Side-chain swaps in a minibinder against a Listeria booriae DUF5082 protein

A lone cysteine marks one end of the binding site on the target, a DUF5082 domain-containing protein from Listeria booriae. The site is helical, with aromatic and aliphatic side chains set among charged ones. All structures and outcomes here come from computation, and none from a binding experiment.

Target sequence, possibly one domain of the protein: MDENMLRYANQKRQMESQADFLRGEIQKLQAKVDCLLEQGYTYKKFSMDYEQMIEKSRWKLSQLQSGSSKKIVKSYIDRMDDLYSGNKRRNLFSSINDLLSRVNQEIYRLEILIMEKKQELNTLEISIDNLIFQMRRMEVL

Starting binder, 66 residues: SMTPEQARRLARVVFRSTLPGGDDEDEERFVDAFERLASSPPSDRLSPDVVELKAELFAELFAESA

Backbone model:
């Protein structure tokens, strides 16, 4: 076997191994993004569902106005709602919004990293193609 | 990390303290949604910061419900 051809074949094998490693890293990062997207959806869905339950609870409480002074009953219902649940509901929504914000920040960071690694992989693939072309020229000689 | 039983128990406390006048059907829907919120994917798929912030949320809810 030609010593120069053996050297090129070893270099090609090494570059292909590097490309395979990069593809694996990209897949790991993509799986992490997918998981974060699912978490973000779960947090958003919970917020929407909880908001609907709050409105249903307020509607049920407003039905207590039948047969009584609406102003006094409404004032009582509003006061009790503020005392028992208002701060806790606001704190829960604030915490979920903080989670969503942090999840979105991490997704953005990972998508930039994935893009950078895809560019690195493309450069490496071009170098492999150039090496294959050089090896084919040597075979003709 | 929180067991499914612990998450459901906490959810009932949160429901009863924040949704007065809710019925049993609404309570079960909330408990199911809260358990999904509390469930954790494999830790190798989440950033440490997200894991920590989520843990702080549930620790605060648990302390407020005690």
């Amino acid at each position: 076997m030609d010593e120069n051809m053996l050297r090129y074949a070893n270099q090609k094998r090494q570059m292909e191994s590097q490309a395979d490693f990069l593809r694996g890293e990209i897949q790991k990062l993509q799986a992490k993004v997918d998981c974060l997207l699912e978490q973000g959806y779960t947090y958003k869905k919970f917020s929407m569902d909880y908001e609907q339950m709050i409105e249903k609870s307020r509607w049920k409480l407003s039905q207590l106005q039948s047969g009584s002074s609406k102003k006094i009953v409404k004032s009582y219902i509003d006061r009790m709602d503020d005392l028992y649940s208002g701060n806790k509901r606001r704190n829960l929504f604030s915490s979920i919004n903080d989670l969503l914000s942090r999840v979105n920040q991490e997704i953005y960071r990972l998508e930039i990293l994935i893009m950078e690694k895809k560019q690195e992989l493309n450069t490496l693939e071009i170098s492999i193609d150039n090496l294959i072309f050089q090896m084919r020229r040597m075979e003709v000689l | 990390s929180m067991t499914p039983e612990q998450a459901r128990r906490l959810a009932r406390v949160v429901f009863r303290s924040t949704l007065p006048g809710g019925d049993d059907e609404d309570e079960e829907r909330f408990v199911d949604a809260f358990e999904r919120l509390a469930s954790s994917p494999p830790s190798d798929r989440l950033s440490p910061d997200v894991v920590e912030l989520k843990a702080e949320l549930f620790a605060e809810l648990f302390a407020e419900s005690a």

In the starting model, binder Phe30, Ala33, Phe34 and Leu37, on the second helix, gather around target Phe46. The binder's third helix lies along the target from Leu92 to Glu106. Its first connecting loop meets target Tyr50, Met53 and Lys60, and its second covers target Cys35. Each mutant is made from the best design so far and compared with it.

Swapping binder Ser17 to Tyr makes predicted affinity fall sharply. The serine, on the first helix, rests against target Lys88, whereas the tyrosine lies against target Arg79, with a backbone hydrogen bond between them. Binder Thr18 loses its contacts with target Lys88 and Arg89, while the adjoining loop gains target Tyr76 and Lys60. The bulky ring appears to reseat this region unfavorably.

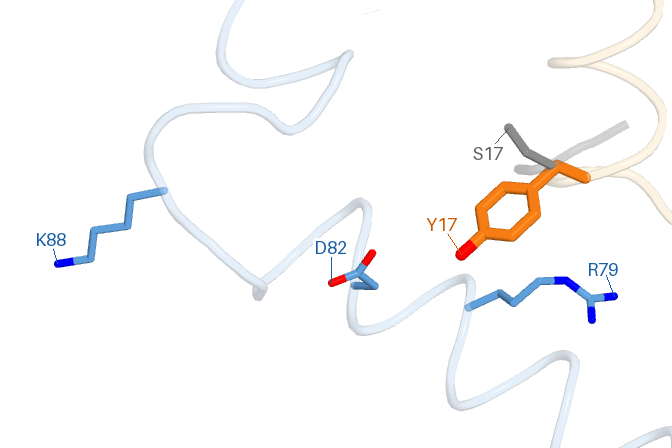
Ser17 to Tyr, with the old side chain gray, the new one orange, and target Arg79, Asp82 and Lys88 blue. In every panel, a dashed line is a polar contact in that particular model; the description keeps to bonds found in a majority of the models.

The mutant combining Asp23 to Asn with Leu61 to Ser is predicted to bind much more weakly. Beforehand, binder Asp23 in the first loop forms a salt bridge with target Lys60, and Leu61 on the third helix touches target Leu92. The mutant cannot be placed reliably on the target. The lost charge, the lost hydrophobic contact or both could be responsible.

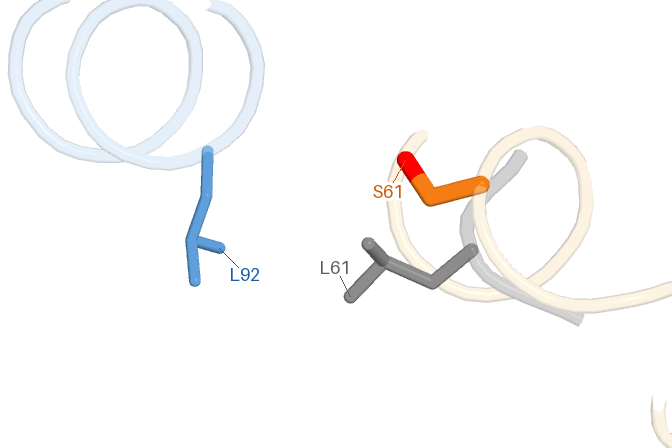
Leu61 to Ser beside target Leu92, with the mutant overlaid on the earlier pose.

Phe30 to Tyr together with Pro41 to Gln is far inferior by the score. Binder Phe30 sits among target Phe46, Tyr50 and Met53, and Pro41 in the second loop lies against target Cys35 and Gln39. Both swaps add polar groups to nonpolar side chains, but their effects cannot be separated, and no dependable binding mode emerges.

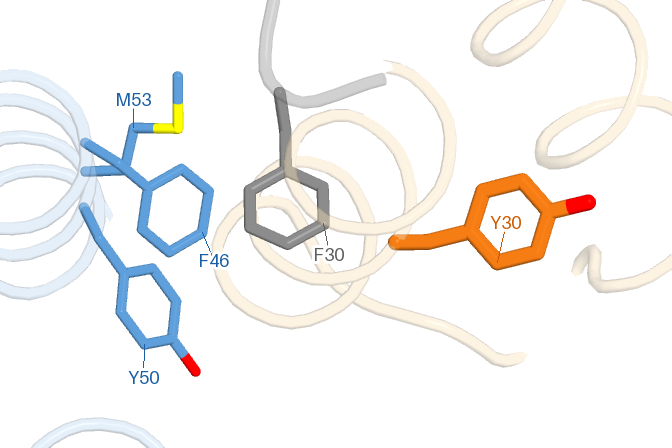
Phe30 to Tyr, overlaid on the earlier pose among target Phe46, Tyr50 and Met53.

Leu46 to Asp is predicted to be severely damaging. The leucine, in the binder's second loop, covers target Cys35 and Leu36. A carboxylate is costly to remove from water and probably suits this nonpolar patch poorly, although the mutant's own contacts are uncertain.

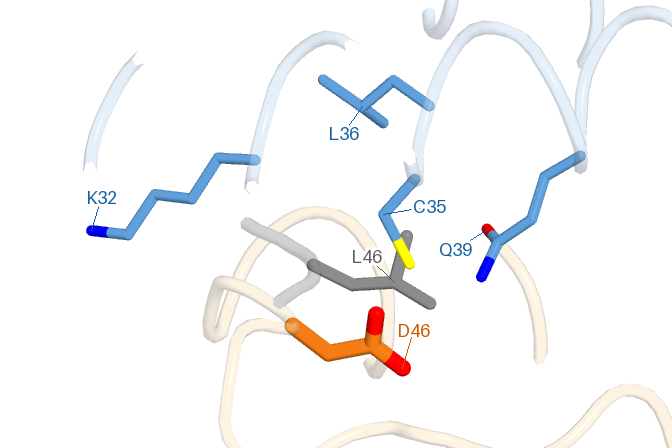
Leu46 to Asp with target Lys32, Cys35, Leu36 and Gln39.

With Leu61 to Gln alone, predicted affinity falls steeply. The binder gives up the leucine that meets target Leu92, and its position becomes unclear. Glutamine is close to leucine in size but polar, like the earlier serine, which suggests that this position needs hydrophobic character.

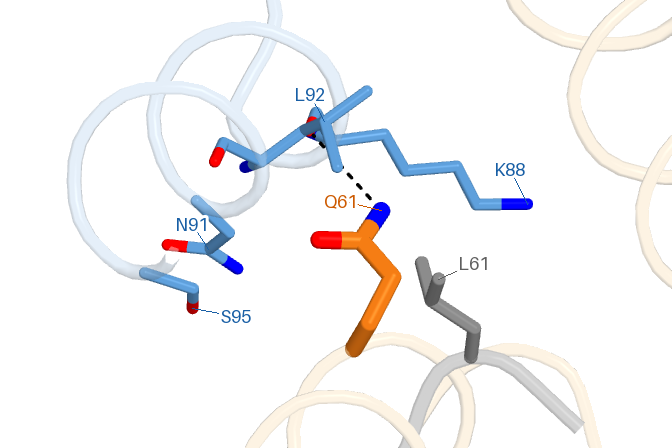
Leu61 to Gln near target Lys88, Asn91, Leu92 and Ser95.

Pairing Phe30 to Tyr with Leu53 to Tyr gives a mutant predicted to bind far more weakly. Binder Leu53, on the third helix, fits against target Leu99 and Arg102, where a tyrosine may be too large. The hydroxyl added at position 30 may also disturb the packing around target Phe46. The modelled complex is unreliable, and neither swap is tested alone.

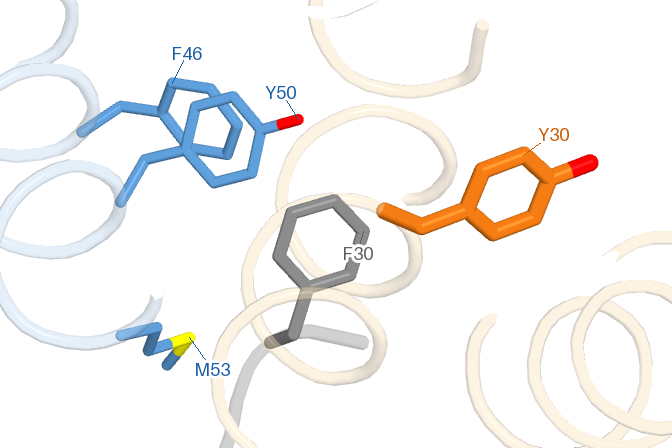
Phe30 to Tyr with target Phe46, Tyr50 and Met53, this mutant superimposed on the earlier pose.

By the score, Pro41 to His is greatly inferior. The binder's proline contacts target Cys35 and Gln39, while the histidine mutant has no well-defined placement. Proline restricts the backbone as well as offering a compact nonpolar surface, so the swap may cost the loop both shape and fit.

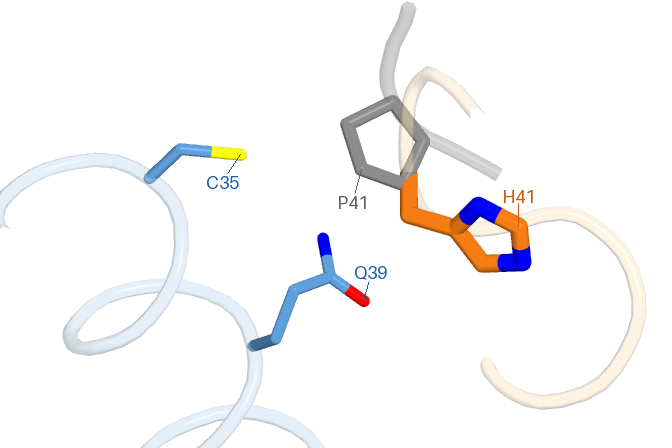
Pro41 to His next to target Cys35 and Gln39.

When Leu19 to Phe is combined with Asp26 to Met, predicted affinity rises. In the binder's first loop, Phe19 keeps the leucine's contacts with target Tyr50, Met53 and Ile54 and also reaches Leu83. On the second helix, Met26 gives up the aspartate's salt bridge to target Lys56 but still touches that lysine and adds Met53. Both swaps plausibly extend the hydrophobic interface, though neither can be credited alone.

Elsewhere, binder Arg29 gains a hydrogen bond to target Gln52, and binder Arg36 approaches the like charge of target Lys45. Binder Ser17 and Thr18 leave target Lys88, and Thr18 trades its hydrogen bond to target Tyr50 for a packing contact. Both swaps are carried forward.

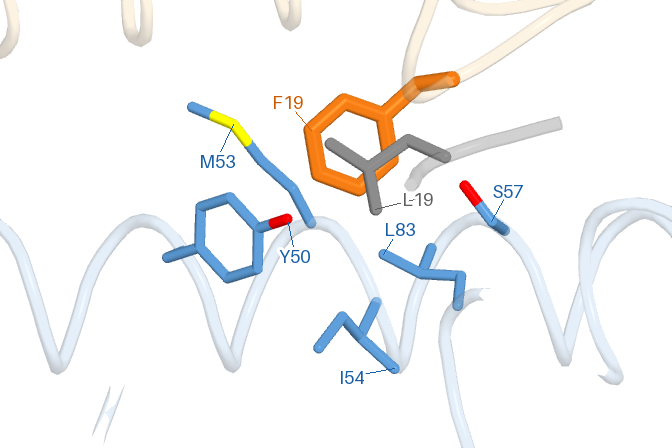
Leu19 to Phe among target Tyr50, Met53, Ile54, Ser57 and Leu83.

On this background, Asp44 to Ala with Val50 to Gly is predicted to be highly damaging. Binder Asp44, in the second loop, only grazes target Lys32, while Val50 on the third helix rests on target Val103. Glycine removes that side chain and tends to destabilize helices, making it the likelier cause, but the paired swaps and an uncertain pose leave this unproven.

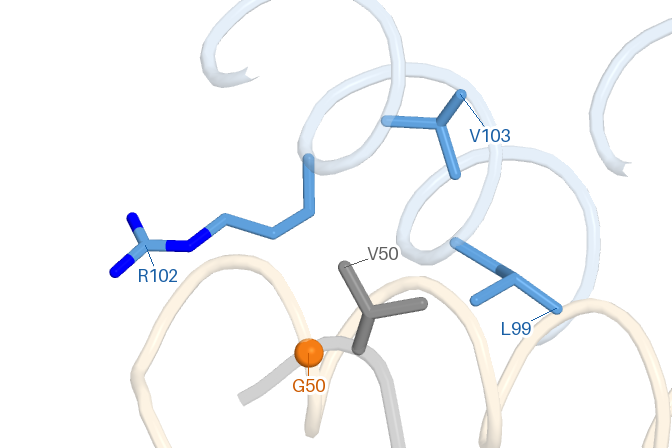
Val50 to Gly, overlaid on the earlier pose beside target Leu99, Arg102 and Val103.

A large fall in predicted affinity follows Pro20 to Glu. In the best design so far, this first-loop proline lies against target Arg79. A glutamate might in principle pair with the arginine, yet the mutant finds no convincing position. The proline may help hold the loop, and with it binder Phe19, in place.

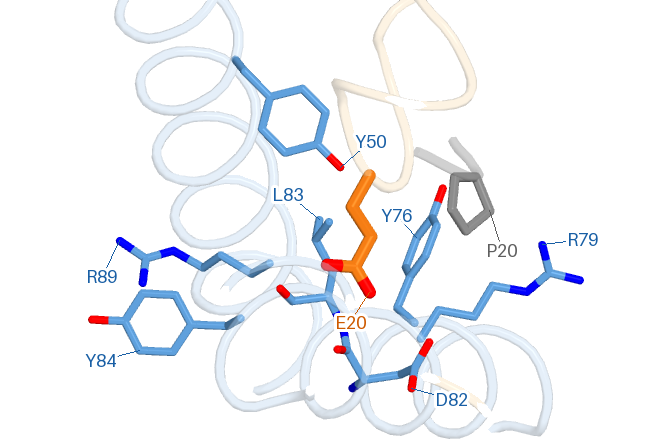
Pro20 to Glu, superimposed on the earlier pose, with target residues including Tyr76, Arg79, Asp82 and Tyr84.

Glu64 to Leu is predicted to be advantageous. The glutamate, near the end of the binder's third helix, has no consistent partner, whereas the leucine reaches target Tyr50 and Lys88. Binder Phe19 also gains target Ser57 and Tyr84, although the salt bridge from binder Asp23 to target Lys60 disappears. Added nonpolar packing apparently outweighs that loss, and Leu64 is kept.

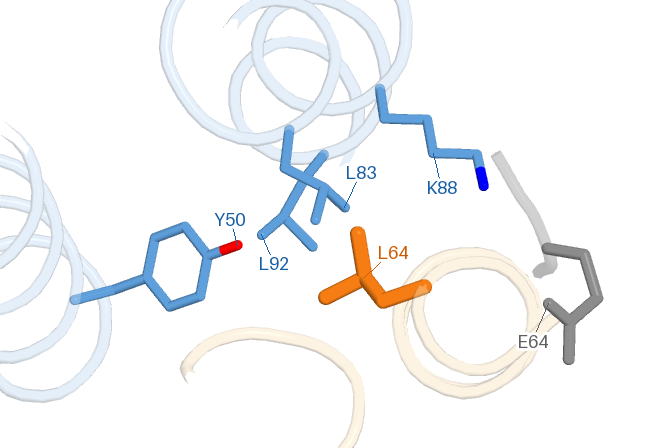
Glu64 to Leu with target Tyr50, Leu83, Lys88 and Leu92, the old binder overlaid on the new pose.

The Gly22 to Tyr mutant is predicted to bind much more weakly. The glycine, in the binder's first loop, makes only marginal contact with target Lys60, and the mutant's pose is unresolved, so contacts do not explain the result. The loop may need glycine's backbone freedom or lack room for a ring.

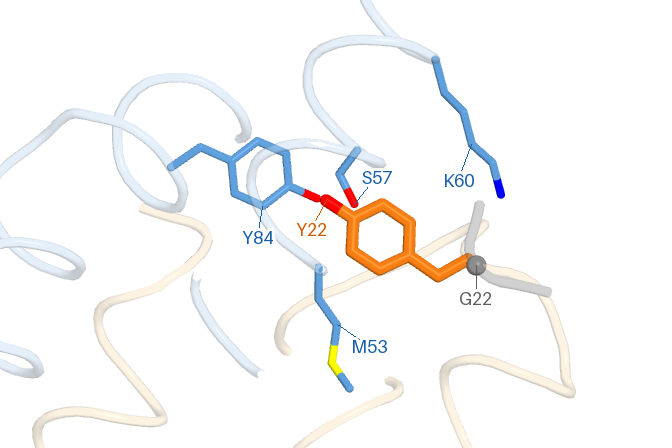
Gly22 to Tyr, overlaid on the earlier pose near target Met53, Ser57, Lys60 and Tyr84.

Phe34 to Met plus Pro41 to Glu is far inferior by the score. Binder Met34 settles against target Phe46, which the phenylalanine now only brushes. Binder Glu41 keeps target Cys35 but loses Gln39 and sits near the negatively charged Glu38. Binder Asp23 regains its salt bridge, while binder Phe19, Gly21 and Arg45 lose contacts with target Ser57, Lys60 and Ala31, respectively. Losing the proline is a plausible cause, perhaps worsened by repulsion, though the methionine may contribute.

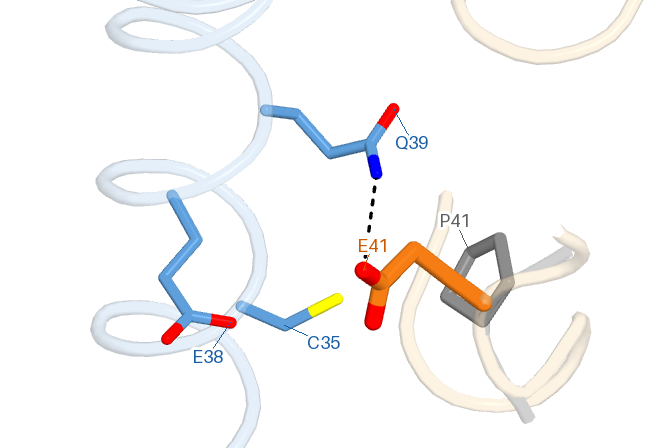
Pro41 to Glu with target Cys35, Glu38 and Gln39.

With Val50 to Ile, the binder is predicted to bind more tightly. Isoleucine retains the valine's contacts with target Arg102 and Val103 and extends to Glu106. Its extra carbon probably fills space along this target helix, consistent with the poor outcome of the mutant carrying glycine here. Ile50 joins the best design so far.

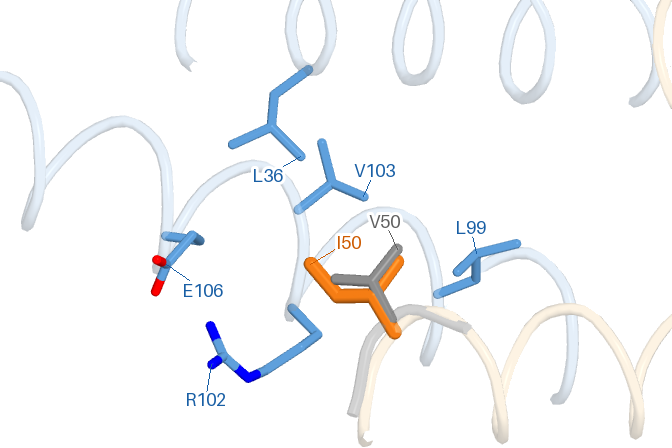
Val50 to Ile among target Leu36, Leu99, Arg102, Val103 and Glu106.

Ala66 to Ile is predicted to be tolerated, with essentially no change. At the binder's C-terminus, either residue only skims target Arg79 and Lys88, so the larger side chain seems to find little to cover. Alanine stays.

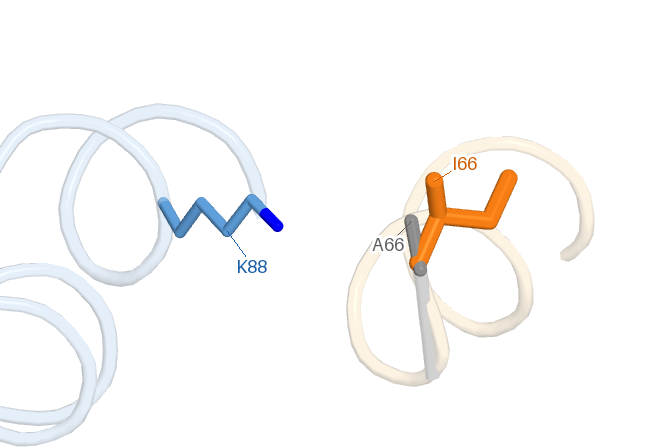
Ala66 to Ile near target Lys88.

Pro41 to Ser makes predicted affinity fall heavily. The proline again lies against target Cys35 and Gln39, and without it the binder cannot be positioned with confidence. Since small serine fares poorly just as histidine does, bulk alone is an unlikely explanation, and the proline ring itself appears to matter.

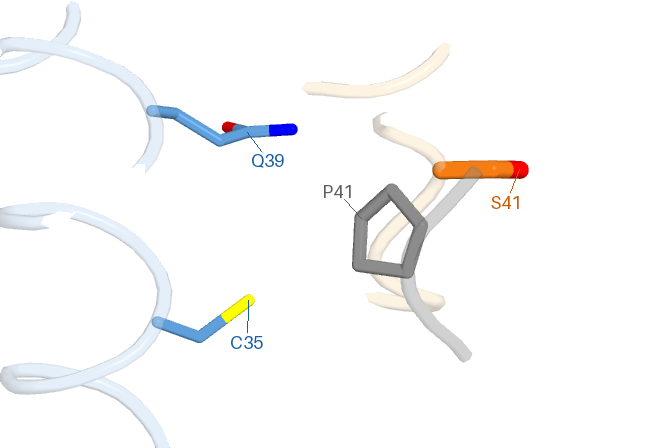
Pro41 to Ser beside target Cys35 and Gln39.

The best design overall carries Leu19 to Phe, Asp26 to Met, Val50 to Ile and Glu64 to Leu. It is far superior to the start by the score, and its interface is modelled with confidence.

Final sequence: SMTPEQARRLARVVFRSTFPGGDDEMEERFVDAFERLASSPPSDRLSPDIVELKAELFAELFALSA

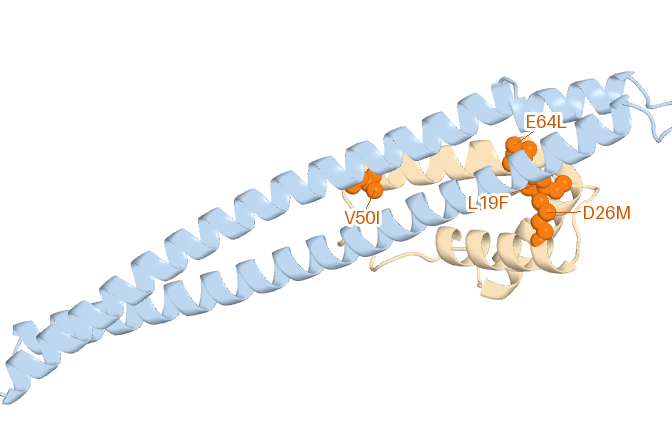
The whole final complex, with the target pale blue, the binder pale orange and the side chains that differ from the start as orange spheres.

The predictions favor a binder that covers target Phe46, Tyr50 and Met53 with hydrophobic side chains. In the final model these include aromatic Phe19 and Phe30, with Met26, Leu37, Leu61 and Leu64 around them. Along target Leu92 to Val103, aliphatic binder residues are favored: leucine at 53 and 61, and isoleucine at 50. Single swaps support the choices at 50, 61 and 64, whereas the evidence for 19, 26, 30 and 53 comes from pairs. Salt bridges from binder Arg29 to target Asp49 and from binder Asp49 to target Arg102 accompany this packing, though their value is untested.

The predictions also favor keeping the binder's Pro20, Gly22 and Pro41, which probably shape its loops, along with serine at 17 and leucine at 46. They argue against polar or charged replacements for the leucines at 46 and 61, and against large rings at 17 and 22. Extra hydrophobic bulk is expected to help where it reaches the target's surface, and to offer little at the binder's C-terminal tip.